# Side-chain edits in a minibinder against a sigma-70 region 2 domain

A phenylalanine on one of the target's helices was the most distinctive residue of the site, a ring around which the starting binder gathered both greasy and polar groups. The target was the RNA polymerase sigma-70 region 2 domain-containing protein of Segetibacter aerophilus, and the binder was a helical protein of 84 residues.

Target sequence: MTKSKIMRSSVEEDLLKVLLNNPSDGITELYDVYASVIYGSILKTVNDTDKASDILLEVFKEFIARVKAAQIGEETIFFCLYKIAQRIK

Starting binder: MSRKELLDEAEDILADFYDQSPNPSPETEKRLIKLLEEIIKTSDNDELKRAARQALSALEKNDKEAILEELSEVMEKVIIAANQ

This is the structural model for those sequences.
């Protein structure tokens, strides 16, 4: 496993703290920041807006579960979400 | 280039690059290099420019694992910038 990136930015760490301390606000911010980018990636492969929306929801549910379980690594939030999407597609 | 335009272009190119990894097409690599060079030339965000230079360095070295990690940093900084 490669170690070229060590730490998330303070913006990312703050979002993760909000997610844990105020889930409703954290989930809203997570969606506002990342949903369009991840949805676009899913849609390129799936080419079905309803399926892409369902997969997007599943990606975010899995990410949130990993954050709550302290099972996310040192990767950026984008890359974490992207890898989950790749696994589900 | 505006922050929104940069996000739209990066989203398209990076999605293709990540989907084709570890063996992205030469055309996708060309588009990525052009994007990274545009960021370096036009962005006023020093952290984003540094991440773009590091990603170009990883591409030149053909370090496939480092490329993905450096690009995730570029993408993250573009996402954050577009949401300010």

That phenylalanine, target F78, met M75, E76 and I79 of the binder's helix 4. From helix 1, binder Y18 rested on target Y82, and binder D12 formed a salt bridge with target K44. Nothing was tested at the bench: all structures and effects on binding were computed. Each trial edited the binder and compared it with the reference, the best design up to that point.

## 1. L7V and E76Y

Binder L7, in helix 1, lay against target V37. Binder E76 hydrogen-bonded to target Y34 and the F78 backbone, despite the like charge of target E12 nearby. The variant ranked lower and could not be placed reliably on the target. Tyrosine may have been too bulky for the glutamate's niche, although the shortened leucine could also have mattered.

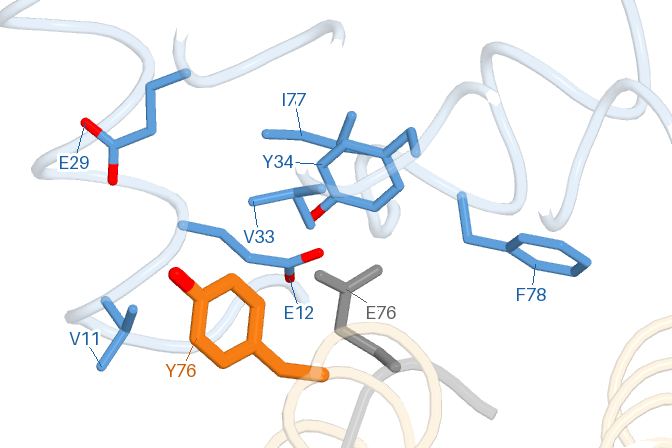
E76Y near target E12, Y34 and F78, with the old side chain gray, the new one orange and target residues blue. Throughout, dashed lines are the polar contacts of just the one model drawn; only those that persist from model to model count as bonds in the text.

## 2. D16E and N83I

Binder D16 had no lasting partner, while N83, at the end of helix 4, leaned on target V33. This pair ranked lower, leaving the binding mode uncertain. Isoleucine would seem a natural neighbour for valine, so the contacts offered no explanation.

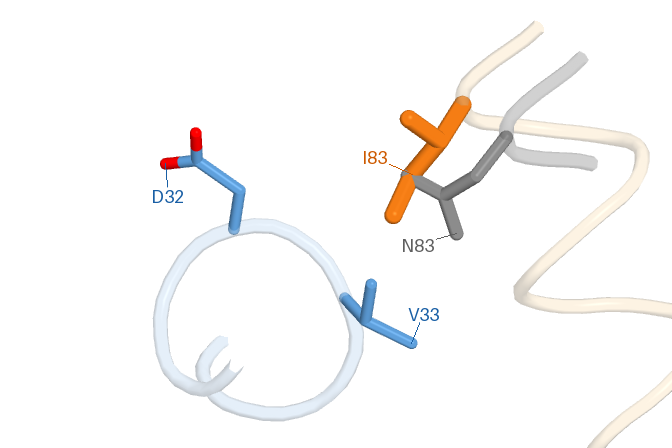
N83I beside target D32 and V33.

## 3. E11D and Y18F

In helix 1, binder E11 grazed target V37, and Y18 rested on target Y82. The ranking was essentially unchanged, and the reference was retained. Binder D11 brushed target S41 and K44, while F18 met both target F79 and Y82. Elsewhere, binder E73 gained target I6 and binder I79 lost target V33. The tyrosine hydroxyl appeared dispensable, provided the ring remained.

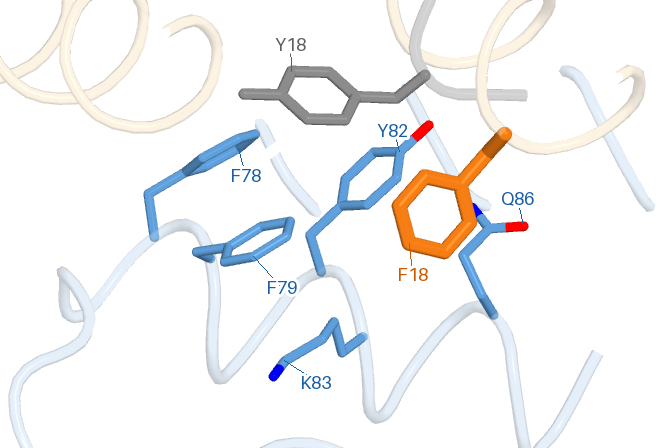
Y18F among target F79, Y82 and Q86.

## 4. E70R and E73A

Both glutamates of helix 4 faced the target's N-terminal loop, E70 skimming S4 and K5, and E73 lying against K5. Replacing them gave a lower rank and no dependable complex. Removing acids and adding an arginine beside the target lysine plausibly made the local charge less favorable.

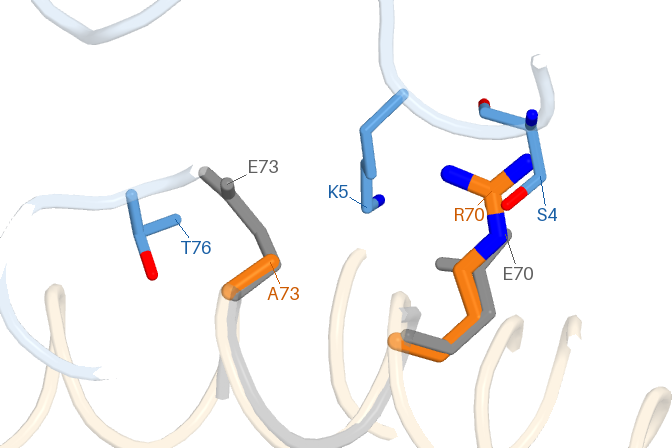
E70R and E73A, laid onto the earlier design's pose, near target S4, K5 and T76.

## 5. E65R and E70M

Binder E65 made no persistent contact, and E70 lay at the fringe of target S4 and K5. The design ranked below the reference, with its position on the target unresolved. Methionine cannot match glutamate's hydrogen bonding, and the added positive charge may have suited this lysine-rich stretch of the target poorly.

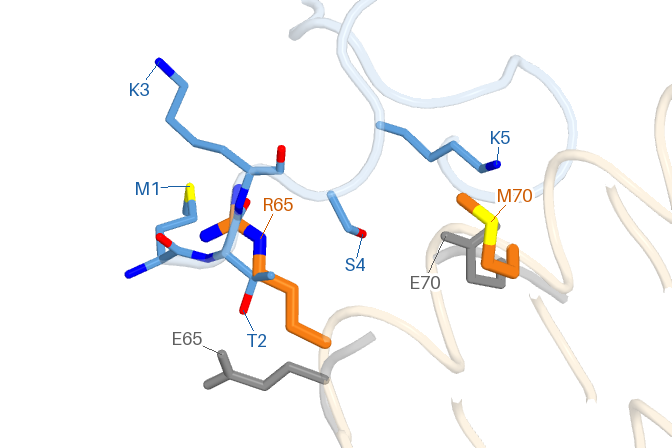
E65R and E70M, laid onto the earlier design's pose, near target K3, S4 and K5.

## 6. A15P and E76N

Binder A15, within helix 1, only just reached target Y82, whereas E76 bonded to target Y34 and the F78 backbone. A lower rank followed, without a trustworthy docked structure. Proline could have disrupted the helix, and asparagine may have been too short to reach the glutamate's partners.

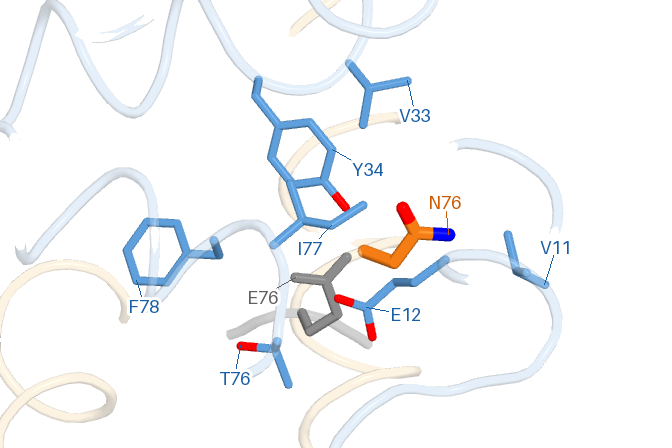
E76N near target E12, Y34, T76 and F78.

## 7. L14F and D19N

In helix 1, binder L14 had no regular contact with the target, and D19 grazed target Q86. The variant ranked far higher and became the reference. Binder F14 now nestled against target F78, F79 and Y82, while N19 still only grazed Q86. The larger ring, reaching an aromatic patch that leucine had missed, was the likelier cause, although the edits were not tested separately.

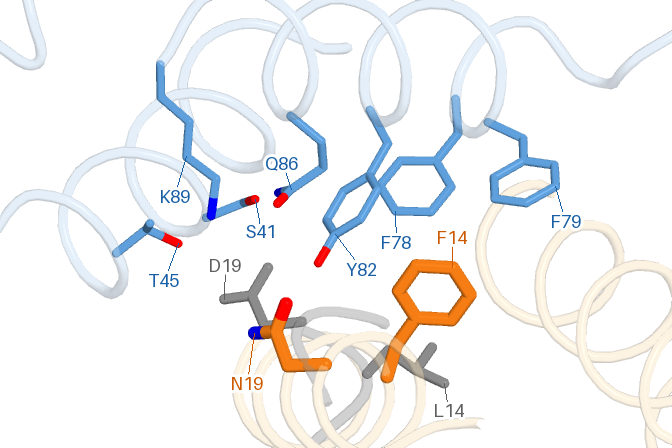
L14F and D19N with target F78, F79, Y82 and Q86.

## 8. E11F and N83E

In the new reference, binder E11 lay on target V37 and hydrogen-bonded to the S41 backbone, while binder N83 lightly touched target D32 and V33. The edited design ranked far lower, and no convincing complex emerged. A rigid ring may have fitted poorly at position 11, or the new glutamate may have been repelled by target D32.

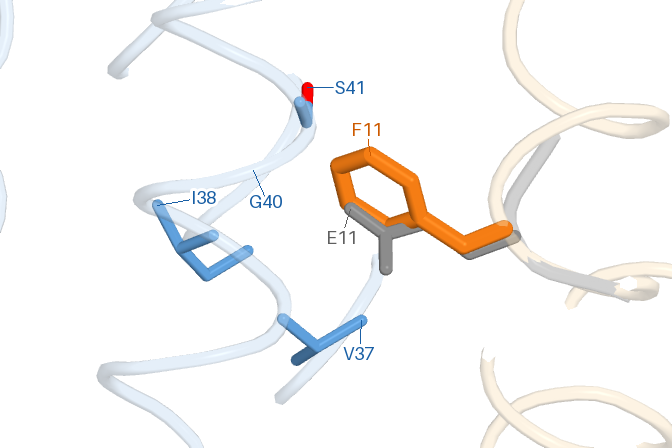
E11F, laid onto the earlier design's pose, near target V37, G40 and S41.

## 9. E11L and M75V

Binder E11 touched target V37 and bonded to the S41 backbone, and binder M75 lay against target F78. Together these edits ranked higher, and both were carried forward. Binder L11 gave up the hydrogen bond but spanned target V37 and F78, while V75 kept the contact with F78. Compact hydrocarbon side chains probably suited this nonpolar surface, with no charge to bury.

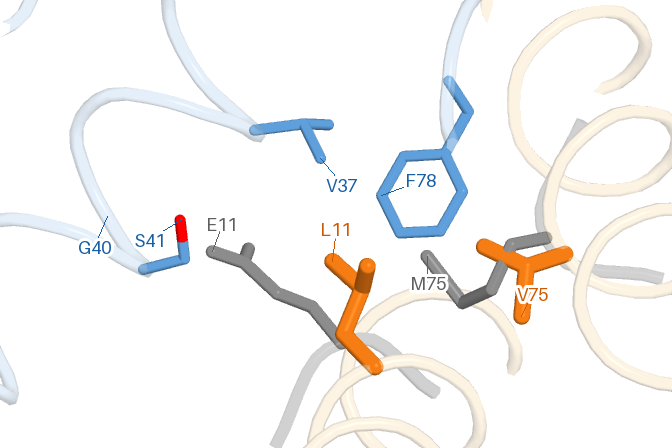
E11L and M75V beside target V37 and F78.

## 10. L11M and L68N

Binder L11 bridged target V37 and F78, and L68, in helix 4, made glancing contact with target F79. The rank fell far below the reference, and the binder's placement became unreliable. Flexible methionine may have filled the space less snugly, while asparagine, a poor helix former, may have unsettled helix 4.

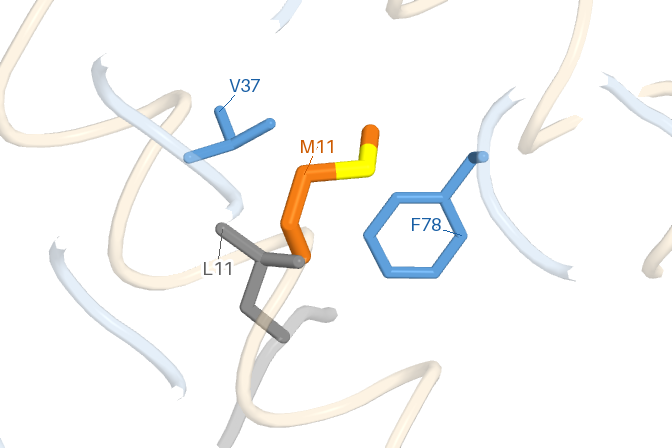
L11M between target V37 and F78.

## 11. S72H and N83E

Binder S72 sat against target F79, and binder N83 against target V33. This combination ranked far lower and yielded no credible binding geometry. Histidine may have crowded the serine's space. However, both designs carrying N83E had fared badly, so repulsion from target D32 was also plausible.

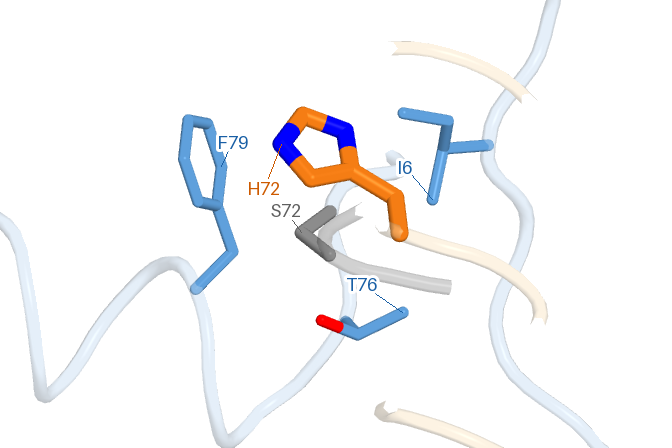
S72H near target I6, T76 and F79.

## 12. S72N and V75I

Binder S72 and V75, a helical turn apart, touched target F79 and F78 respectively. Enlarging both ranked far lower, with no settled arrangement of the chains. Because the longer methionine had been accommodated at position 75, size there was an incomplete explanation. Crowding at position 72 would account for this trial and the previous one.

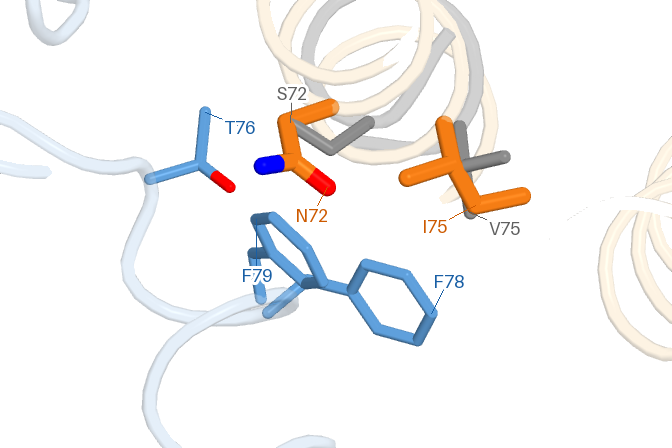
S72N and V75I, laid onto the earlier design's pose, near target T76, F78 and F79.

## 13. L11Y and Y18E

Binder L11 contacted target V37 and F78, while binder Y18 spread across target F79, Y82 and Q86. The result ranked far lower. Yet binder Y11 kept the leucine's partners, reached target Y82 and hydrogen-bonded to S41, and binder L7 regained target V37. Binder E18 bonded to target Y82 but lost F79 and Q86. The new contacts probably could not compensate for exchanging a ring for a charge on the aromatic patch.

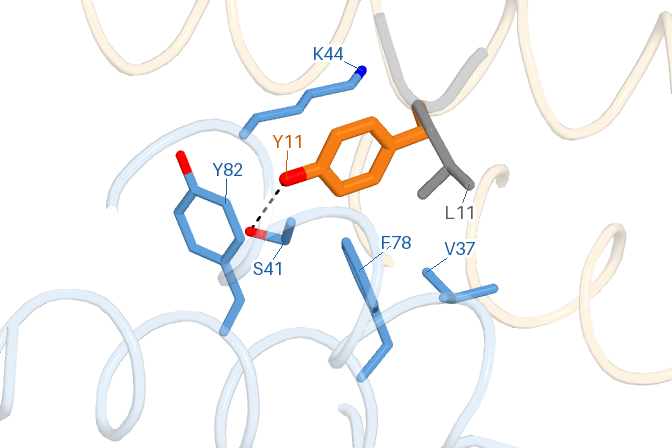
L11Y among target V37, S41, F78 and Y82.

## 14. E70Q and K77R

Binder E70 by now had no consistent partner, and K77, also in helix 4, just brushed target S9. The variant ranked higher and replaced the reference. Binder Q70 hydrogen-bonded to target S4 and the K5 backbone, while R77 bonded to the target M7 backbone and lay against S9. Binder R50, from helix 3, also reached target M7, and E73 gained target I6 and a bond to the M7 backbone. Amide and guanidinium groups pair well with exposed backbone, and together they seemed to secure the loop.

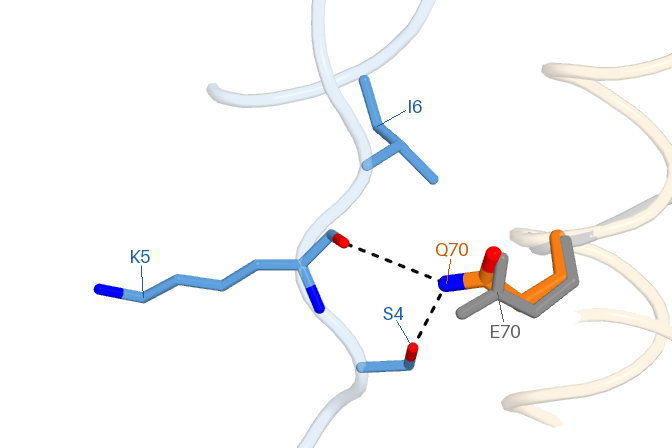
E70Q beside target S4, K5 and I6.

## 15. F14A and E73A

Binder F14 covered target F78, F79 and Y82, and binder E73 held target I6 and M7. With both cut back to alanine, the design ranked far lower. Binder A14 lost hold of the target, and A73 only skimmed target T76. Binder Y18 lost target Q86 and binder R50 lost target M7, although binder E69 picked up target I6. Both the aromatic patch and the loop were left less covered, which likely explained the drop.

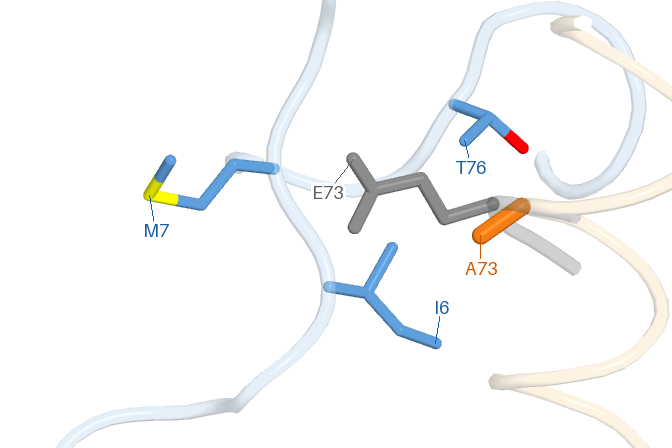
E73A near target I6, M7 and T76.

## 16. E73W and I80H

Binder E73 lay along target I6 and M7, bonding to the latter's backbone, and binder I80 touched target V11. Far lower was the ranking for this pair. Binder W73 kept only target I6, and H80 traded target V11 for a hydrogen bond to Y34. Binder R50 left target M7, and bonds from binder S72 to target T76 and from binder E76 to the target I77 backbone disappeared. The rings appeared to disturb the fit along helix 4.

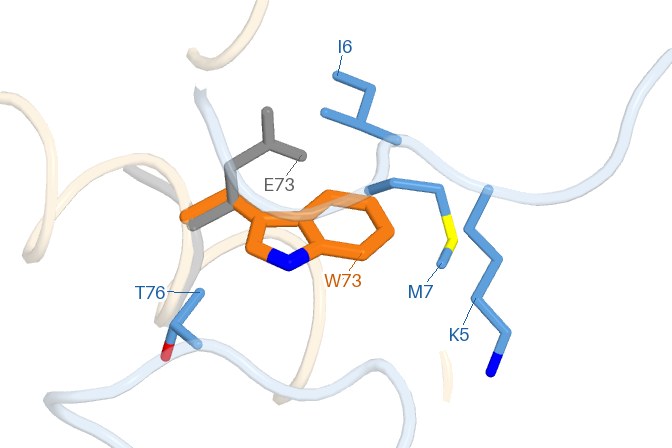
E73W beside target K5, I6 and M7.

## 17. Y18D and E76I

Binder Y18 lay across target F79, Y82 and Q86, while binder E76 bonded to target Y34 and the I77 and F78 backbones. The variant ranked far lower, and its complex could not be modelled with confidence. Isoleucine removed the like charge near target E12 but could make none of those bonds, and aspartate removed a ring. Either loss could have been responsible.

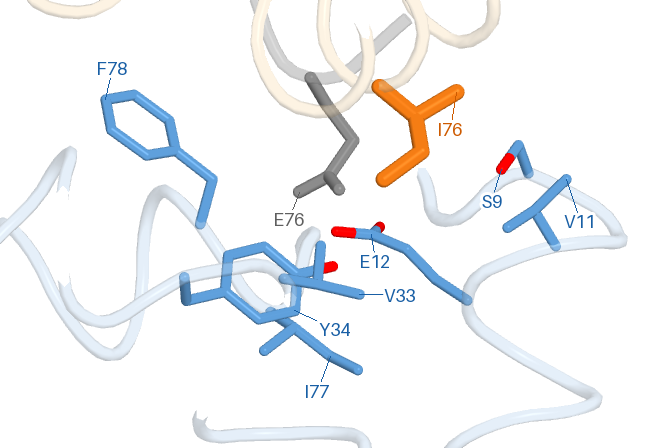
E76I near target E12, Y34, I77 and F78.

## The final design and the target's preferences

The best design came from trial 14 and carried E11L, L14F, D19N, E70Q, M75V and K77R. It ranked far higher than the start, with a confidently predicted interface.

Final binder: MSRKELLDEALDIFADFYNQSPNPSPETEKRLIKLLEEIIKTSDNDELKRAARQALSALEKNDKEAILEQLSEVVERVIIAANQ

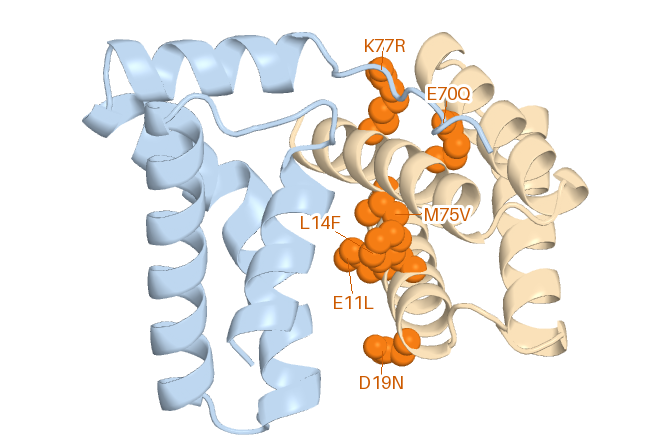
The final complex, with the target pale blue, the binder pale orange and side chains that differ from the start shown as orange spheres.

Edits always came in pairs, so single-position preferences remained inferences. The predictions favored a hydrophobic centre, with rings at binder positions 14 and 18 against target F79 and Y82, and aliphatic L11, V75 and I79 around target F78. Binder I80 covered target V11, and the salt bridge from binder D12 to target K44 persisted, though D12 was never varied.

Beside that centre, the predictions favored hydrogen bonding to the target's backbone. Binder Q70, E73 and R77 held the N-terminal loop, a small S72 fitted beside target T76, and binder E76 reached the I77 and F78 backbones despite the neighbouring acid, target E12. The changes to avoid, on this computed evidence, were acids at binder positions 18 and 83, larger residues at 72, rings at 11 and 80, proline within helix 1, and the loss of F14, E73 or E76.